The target was a stefin-C-like protein from Cebidichthys violaceus.

Target sequence: MTSQLTSTDLVTMAGAEGWSDTMDANQEIQTICDQEKPQVQTMTGANYVDFKAVKYRNKSVRGGQNLIIKVFVGEDDYIHLSLYEPFDGKVQIRGVKQKRTKEDELTPFPN

Starting nanobody binder, numbered sequentially along the chain: DVQLQASGGGSVQAGGSLRLSCVASQNIFFYGYSGWYRQVPGSQRERVALIDEGYIYYAGSVEGRFTISRDNAKNSIYLQMNNLKPEDSAVYYCRAQGKKTYWGQGTQVTVSS

Here is the predicted structure of the unmutated complex.
Amino acid sequence: MTSQLTSTDLVTMAGAEGWSDTMDANQEIQTICDQEKPQVQTMTGANYVDFKAVKYRNKSVRGGQNLIIKVFVGEDDYIHLSLYEPFDGKVQIRGVKQKRTKEDELTPFPN
Amino acid sequence: DVQLQASGGGSVQAGGSLRLSCVASQNIFFYGYSGWYRQVPGSQRERVALIDEGYIYYAGSVEGRFTISRDNAKNSIYLQMNNLKPEDSAVYYCRAQGKKTYWGQGTQVTVSS
């Protein structure tokens, strides 16, 4: 059972400690995905023809953000990327979940 | 629900200064990262300066000339822009990123030679 959130949750559960709502990907997110695509392909062993970011969530951390991104990889197939993006530095891939669906929720990766 | 209002743009000669302000209808700048982006027609919106709890980022092209600050009591963030160059001409947008993303309407900065 998830804890019940109150109307003051903006003050107590702001983005500094919590994950955003799921949002539509934008060009900023797509750029990150394009830059990381070669390493993702190495990790998964796949050769993705399509690599389109469709949805994401972020969690603000000091000097950067954690990202979970839903990426369309063709033929009704999706992957979820877990990344750390420092605002001043190199993106780090923390994990990839393969064989996701359009409807699968973007849940935080364990570990 | 939450509105961001950006202001302070205008026309200046190269070498001049401007101070942008972004005021939120609620105190949302405290709970995530926020800052300023800029966009020239035909290009992607680019990050200019970001601020979060204890950290500030500047794009390399503006570092040393621009200063971002936050005033939680006034629900505001600011961008002090010094030694402006024609390349700084753009529409400047403020952003607040927490549980949701909020954007201001933009304010035009025009720097002439």

All structures and outcomes described here were predicted by a structural model and have not been measured.

## Design 1: I28V+Y33N

Both mutations fell in the binder's CDR1. Ile28 had no lasting contact with the target, while Tyr33 lay against the target's Gln65 and Phe87. Owing to I28V+Y33N, the predicted complex weakened greatly, and the starting design remained the running best.

The model could not place this binder reliably. Asparagine offers much less surface to Phe87 than an aromatic ring does, a plausible cause, although the two mutations were not separated.

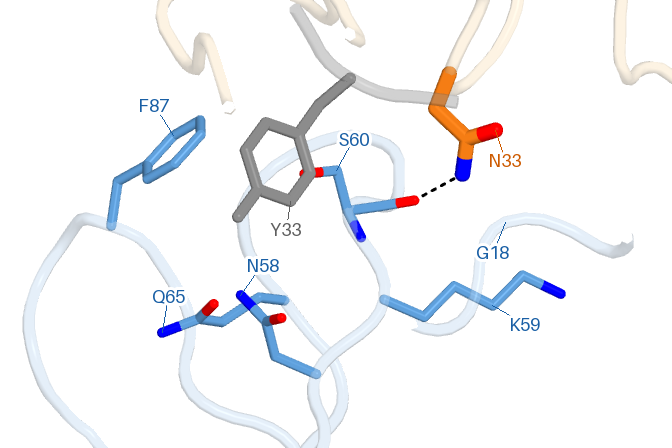
Y33N near the target's Ser60, Gln65 and Phe87, with the old side chain in gray, the new one in orange and target residues in blue. Dashes in these pictures mark polar contacts in a single prediction; only those that persist from model to model count as bonds in the text.

## Design 2: G54L

Gly54, in the binder's CDR2, hydrogen-bonded through its backbone to the target's Arg62. With G54L included, the binder was predicted to underperform the running best.

No dependable binding geometry emerged. Glycine can adopt backbone angles that are costly for other residues, so leucine may have distorted the loop that met Arg62.

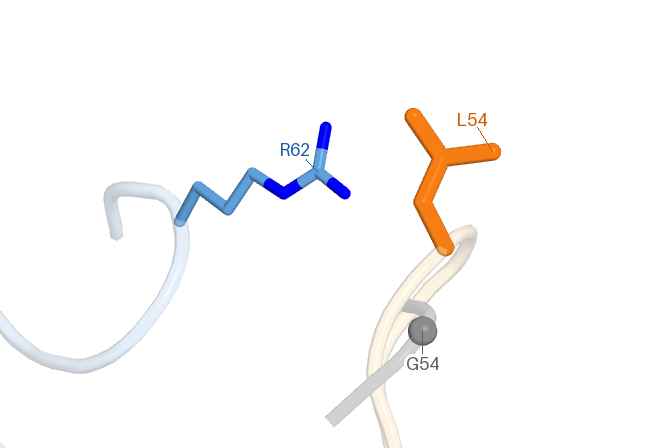
G54L beside the target's Arg62.

## Design 3: G32L

Gly32, in the binder's CDR1, only grazed the target's Ser60. In terms of predicted binding, G32L was a large step backward from the running best.

The binder's position became uncertain. A glycine with little contact can still matter, and this one may have allowed a close approach or a loop shape that leucine could not.

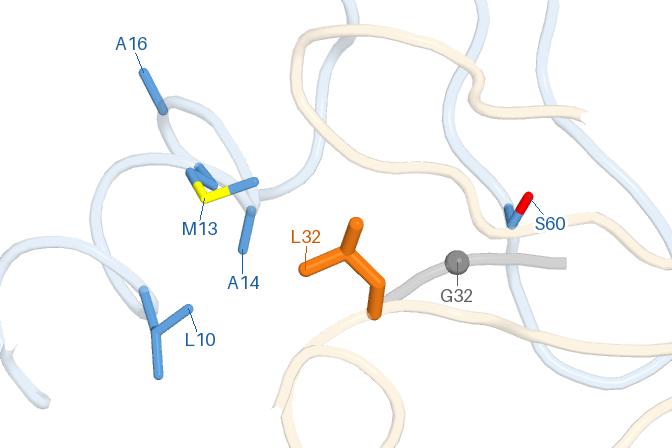
G32L with the target's Met13, Ala14 and Ser60.

## Design 4: Y33P+D52Y

The binder's Tyr33 rested on the target's Gln65 and Phe87, and Asp52, in CDR2, hydrogen-bonded to the backbone of the target's Gly63. The effect of Y33P+D52Y on predicted binding was strongly negative.

The model found no convincing arrangement of the pair. Proline removed an aromatic ring and restricted the backbone, while tyrosine put bulk in place of a small polar group. Either could have been responsible.

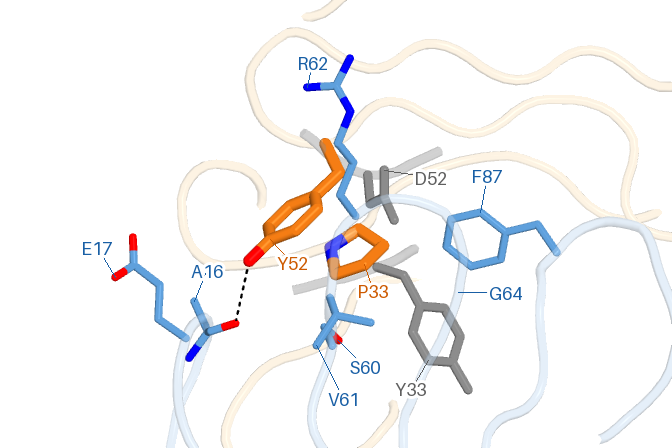
Y33P+D52Y near the target's Ser60, Val61, Arg62 and Phe87.

## Design 5: G54E+Y55Q

In the binder's CDR2, the Gly54 backbone bonded to the target's Arg62, and Tyr55 lay over the target's Gly63. Owing to G54E+Y55Q, the modelled complex weakened sharply.

Its geometry was too uncertain to assign contacts. A glutamate near an arginine looks attractive, but any charge pairing may have been outweighed by losing glycine's flexibility, tyrosine's flat surface, or both.

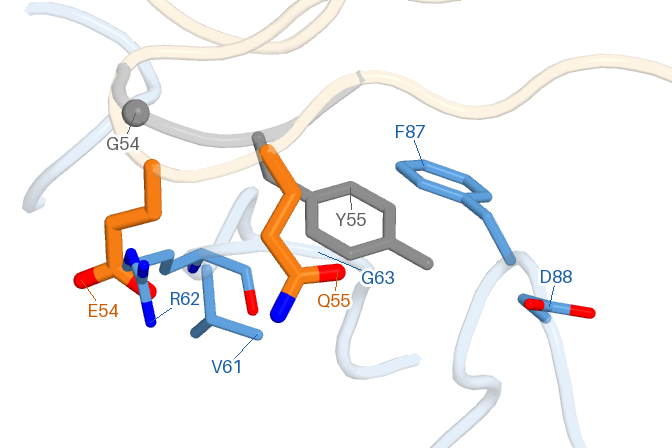
G54E+Y55Q laid onto the earlier design's pose, near the target's Arg62, Gly63 and Phe87.

## Design 6: Y33D+R95I

The binder's Tyr33 contacted the target's Gln65 and Phe87, while Arg95, in CDR3, formed a salt bridge with the target's Glu28. With Y33D+R95I included, the binder was expected to fall far short of the running best.

Again the binder could not be placed with confidence. Aspartate is a poor partner for a phenyl ring, and isoleucine cannot pair with a carboxylate, so both mutations were plausible culprits.

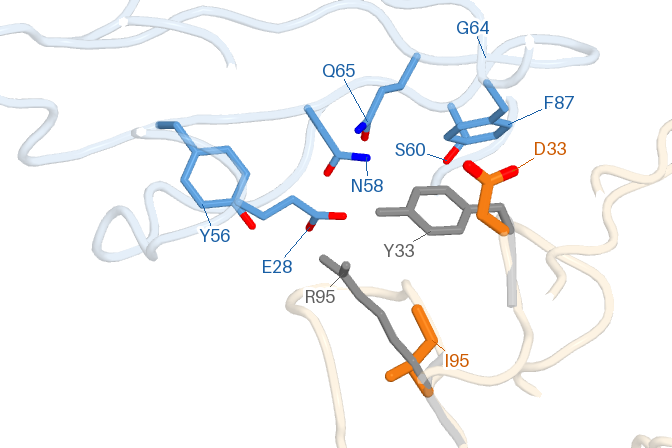
Y33D+R95I laid onto the earlier design's pose, near the target's Glu28, Gln65 and Phe87.

## Design 7: K99R

Lys99, in the binder's CDR3, made a backbone-to-backbone hydrogen bond with the target's Asp21. In terms of predicted binding, K99R was an improvement, and this design became the running best.

Arg99 kept that bond and added a salt bridge to Asp21, a hydrogen bond to the target's Thr12 and a backbone pairing with Met13. It also nestled against these residues and Gly15. Elsewhere, the binder's Val2, Ile28 and Tyr31 gained contact with Met13. Arginine's broad guanidinium group can donate hydrogen bonds in several directions, which probably helped it tie Asp21 to the target's N-terminal segment.

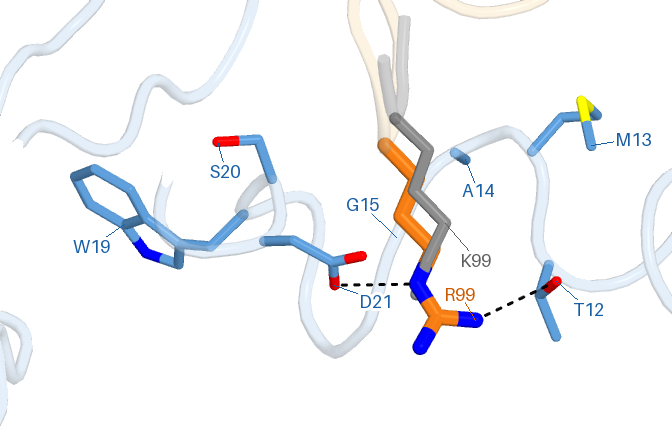
K99R among the target's Thr12, Met13, Gly15 and Asp21.

## Design 8: Y31I

Tyr31, in the binder's CDR1, leaned on the target's Met13 and Ala14. The effect of Y31I on predicted binding was positive, and it joined K99R in the running best.

Ile31 retained only the Ala14 contact. The binder's Gln26 now met Met13, while its Tyr55 lost a hydrogen bond to the target's Asp88. These contacts did not clearly explain the gain, though a compact, nonpolar side chain may have fitted this helical patch more comfortably.

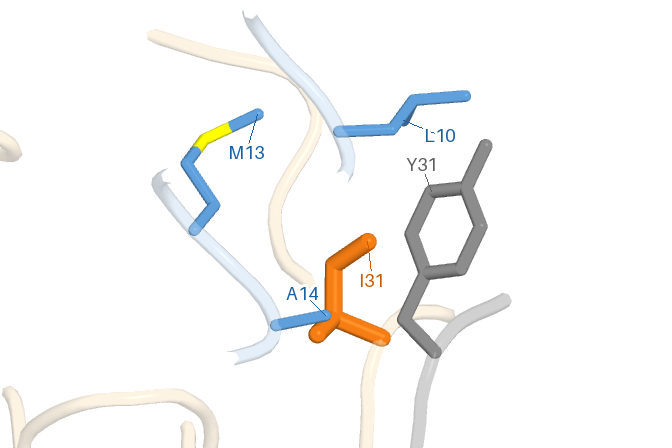
Y31I beside the target's Leu10, Met13 and Ala14.

## Design 9: T101N

Thr101, in the binder's CDR3, brushed the target's Met23 and Tyr56. Owing to T101N, the predicted complex weakened, and the mutation was not kept.

Locally, Asn101 looked promising, touching Met23 and hydrogen-bonding to the target's Tyr56 and Asn58. The binder also gained contacts from Tyr33 to Ser60, Gln44 to Thr31 and Arg45 to Glu28. However, its Tyr37 and Arg47 let go of Glu28, and its Asp52 lost the bond to Gly63. The new interactions seemed to come at the expense of more valuable ones.

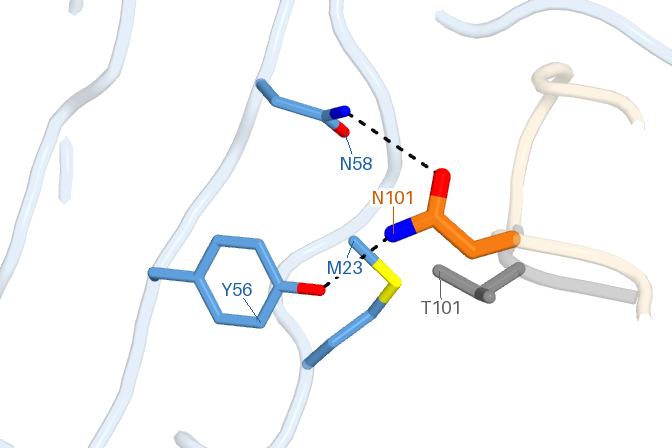
T101N with the target's Met23, Tyr56 and Asn58.

## Design 10: Y33W

The binder's Tyr33 sat against the target's Gln65 and Phe87, and by now its backbone also bonded to Ser60. With Y33W included, the binder was predicted to underperform the running best by a wide margin.

No trustworthy pose remained. This mutation isolated position 33 and showed that aromatic character alone was not enough. Together with the earlier, paired substitutions to smaller residues, it suggested a site closely matched to tyrosine's size and shape.

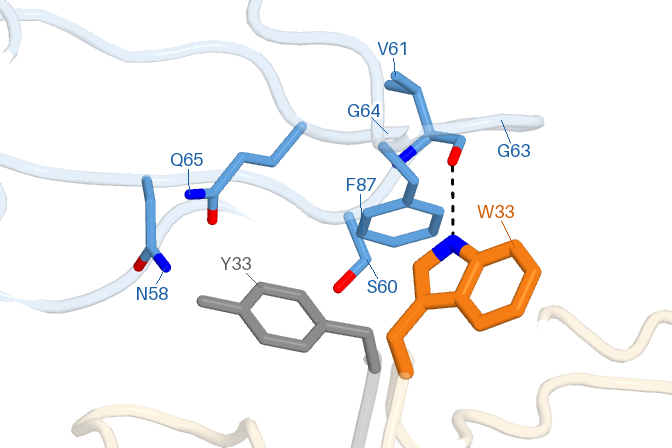
Y33W near the target's Ser60, Gln65 and Phe87.

## Design 11: R99K

The binder's Arg99 spanned the target's Thr12, Met13, Gly15 and Asp21. In terms of predicted binding, returning to lysine with R99K was a step backward from the running best.

Lys99 preserved the backbone bonds to Met13 and Asp21 and still lay along this patch, but it lacked the Asp21 salt bridge and the bond to the Thr12 backbone. Since both residues are positive, arginine's advantage probably came from its reach and hydrogen-bonding geometry.

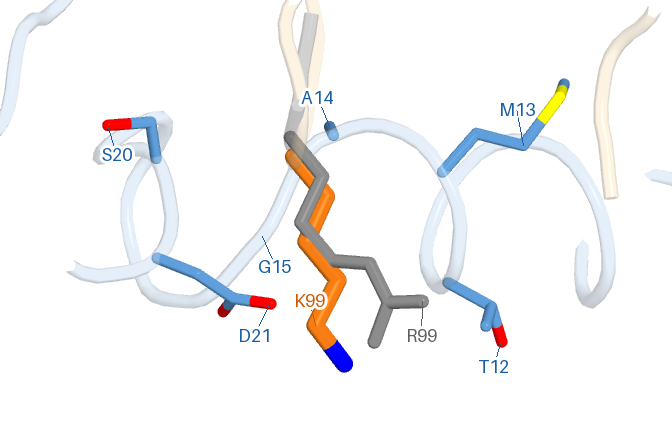
R99K among the target's Thr12, Met13, Ala14 and Asp21.

## Design 12: R95K

Arg95, in the binder's CDR3, was salt-bridged to the target's Glu28. The effect of R95K on predicted binding was negative, so arginine stayed.

Lys95 made no persistent contact, and the binder's framework residue Tyr37 also lost its hydrogen bond to Glu28. The shorter lysine may have been unable to hold the glutamate where its other partners could reach it.

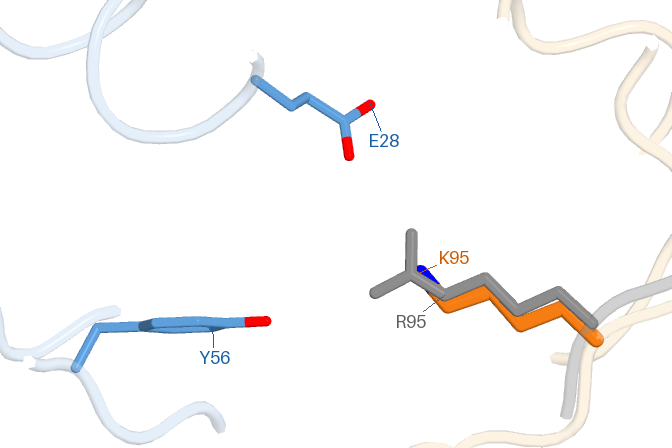
R95K near the target's Glu28 and Tyr56.

## Design 13: L50I+D52M

In the binder's CDR2, Leu50 touched the target's Phe87, and Asp52 hydrogen-bonded to the backbone of the target's Gly63. Owing to L50I+D52M, the predicted complex strengthened, and both mutations entered the running best alongside Y31I and K99R.

Ile50 stayed on Phe87, while Met52 traded the hydrogen bond for contact with the target's Val61 and Arg62. The binder's Ile31 reached Leu10 and its Gln44 bonded to Thr31, although its Gln26 left Met13. Flexible, nonpolar methionine may have suited valine and the aliphatic stem of arginine, but neither mutation could be credited alone.

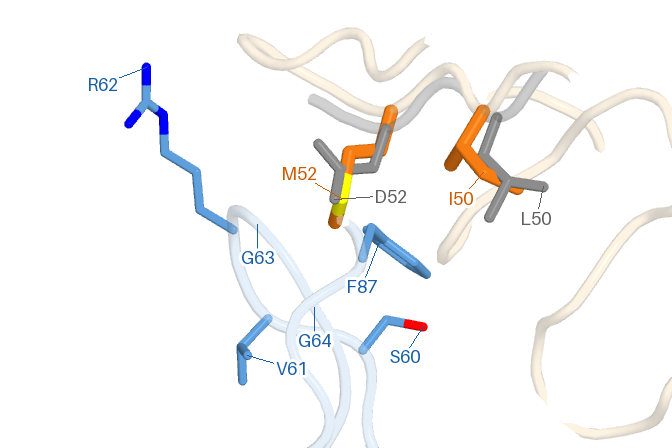
L50I+D52M beside the target's Val61, Arg62 and Phe87.

## Design 14: T101N

T101N was tried on the updated running best, where the binder's Thr101 now hydrogen-bonded to the target's Tyr56. With it included, the binder was again expected to trail the running best.

Asn101 engaged the target's Met23, Tyr56 and Asn58 as before, and the binder's Tyr33 and Gln97 gained bonds to Ser60. Yet its Arg47 and Arg95 both lost their salt bridges to Glu28, and its Gln44 left Gln27. In both backgrounds, asparagine appeared to shift the binder at a cost to the network around Glu28.

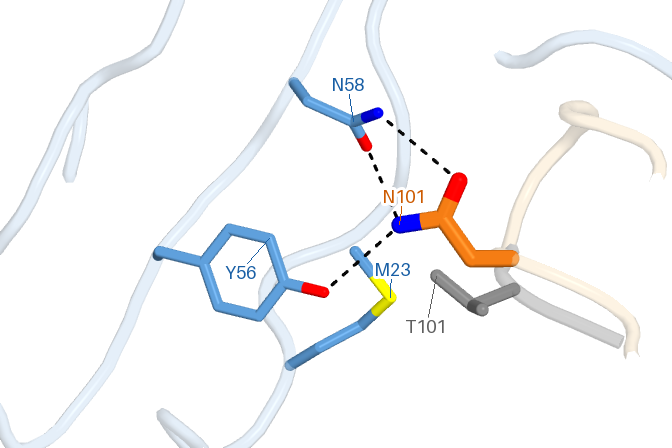
T101N in the updated binder, with the target's Met23, Tyr56 and Asn58.

## Design 15: M52Y

The binder's Met52 lay along the target's Val61 and Arg62. In terms of predicted binding, M52Y lost ground to the running best.

Tyr52 kept those neighbours and added contact with the target's Ser60, including a hydrogen bond to its backbone. The binder's Tyr33 also gained Ser60, and its Tyr55 met Arg62. Against that, the Gly54 bond to Arg62, the Arg95 salt bridge to Glu28 and the Gln44 contact with Gln27 disappeared. The rigid ring may have fitted only by displacing the binder.

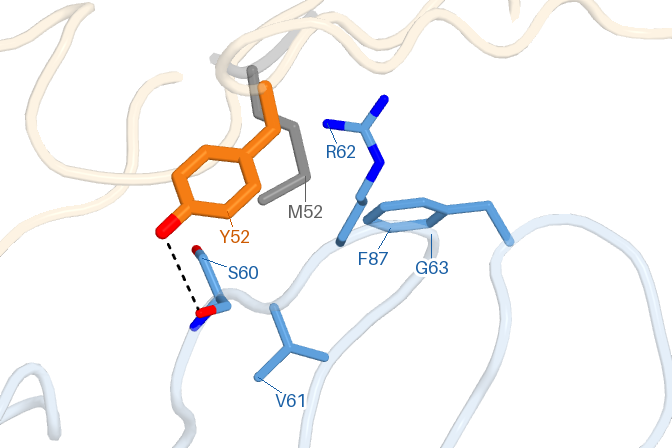
M52Y against the target's Ser60, Val61 and Arg62.

## Design 16: G54L+Y55D

The binder's Gly54 made its backbone bond to the target's Arg62, and Tyr55 covered the target's Gly63 and Phe87. The effect of G54L+Y55D on predicted binding was negative, leaving the running best unchanged.

Asp55 formed a salt bridge with Arg62 and a hydrogen bond to the Gly63 backbone, but gave up Phe87. Leu54 found no stable partner, and the binder's Met52 slipped off Arg62. The new charge pair apparently did not repay these losses. Because G54L had been unfavorable alone, the value of Y55D remained unresolved.

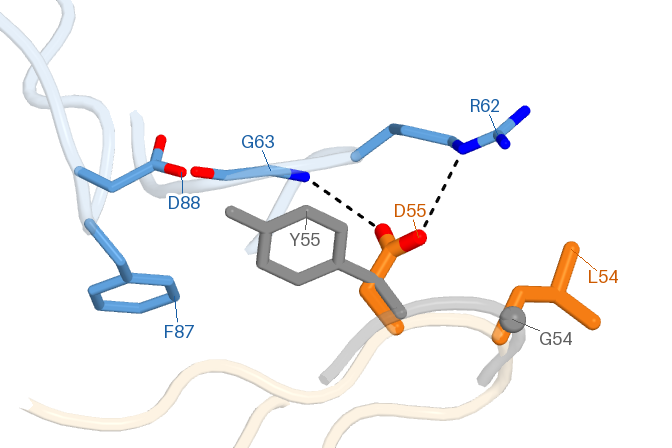
G54L+Y55D near the target's Arg62, Gly63 and Phe87.

## The overall best

Design 13, carrying Y31I+L50I+D52M+K99R, was the overall best. It was predicted to bind far better than the starting nanobody, with moderate confidence in the modelled interface.

Final sequence: DVQLQASGGGSVQAGGSLRLSCVASQNIFFIGYSGWYRQVPGSQRERVAIIMEGYIYYAGSVEGRFTISRDNAKNSIYLQMNNLKPEDSAVYYCRAQGRKTYWGQGTQVTVSS

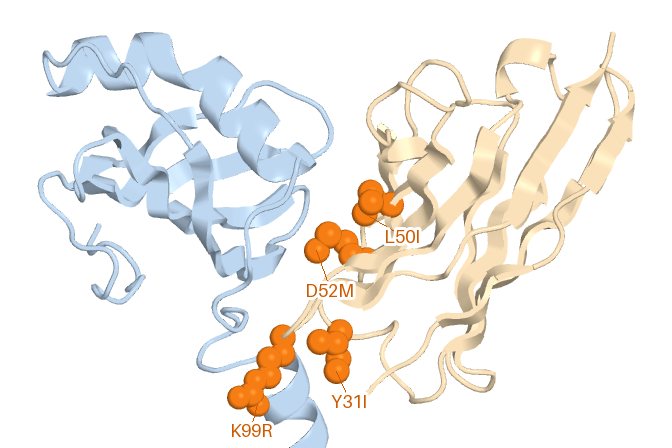
The final complex, with the target in pale blue, the binder in pale orange and side chains that differ from the start as orange spheres.

## What this target wants from a binder

The predictions favored arginine at binder position 99, linking the target's Asp21 to Thr12 and Met13, and at position 95, facing Glu28. Lysine was a poorer choice at both. The binder's framework Arg47 also paired with Glu28 and Glu85, and its Gln97 bonded to Asn58, though neither was mutated.

Around the target's Phe87, the favored binder offered aromatic and nonpolar surface from Tyr33, Ile50, Tyr55 and Tyr57, with Tyr33 appearing especially hard to replace. The predictions also preferred compact isoleucine at position 31, against the target's Leu10, Met13 and Ala14, and flexible methionine at position 52, against Val61 and Arg62.

They argued against replacing the binder's Gly32 or Gly54 with larger residues, and against tryptophan at 33, tyrosine at 52 or asparagine at 101. Those last two showed the broader risk: extra local hydrogen bonds did not improve predicted binding when the salt bridges to the target's Glu28 suffered.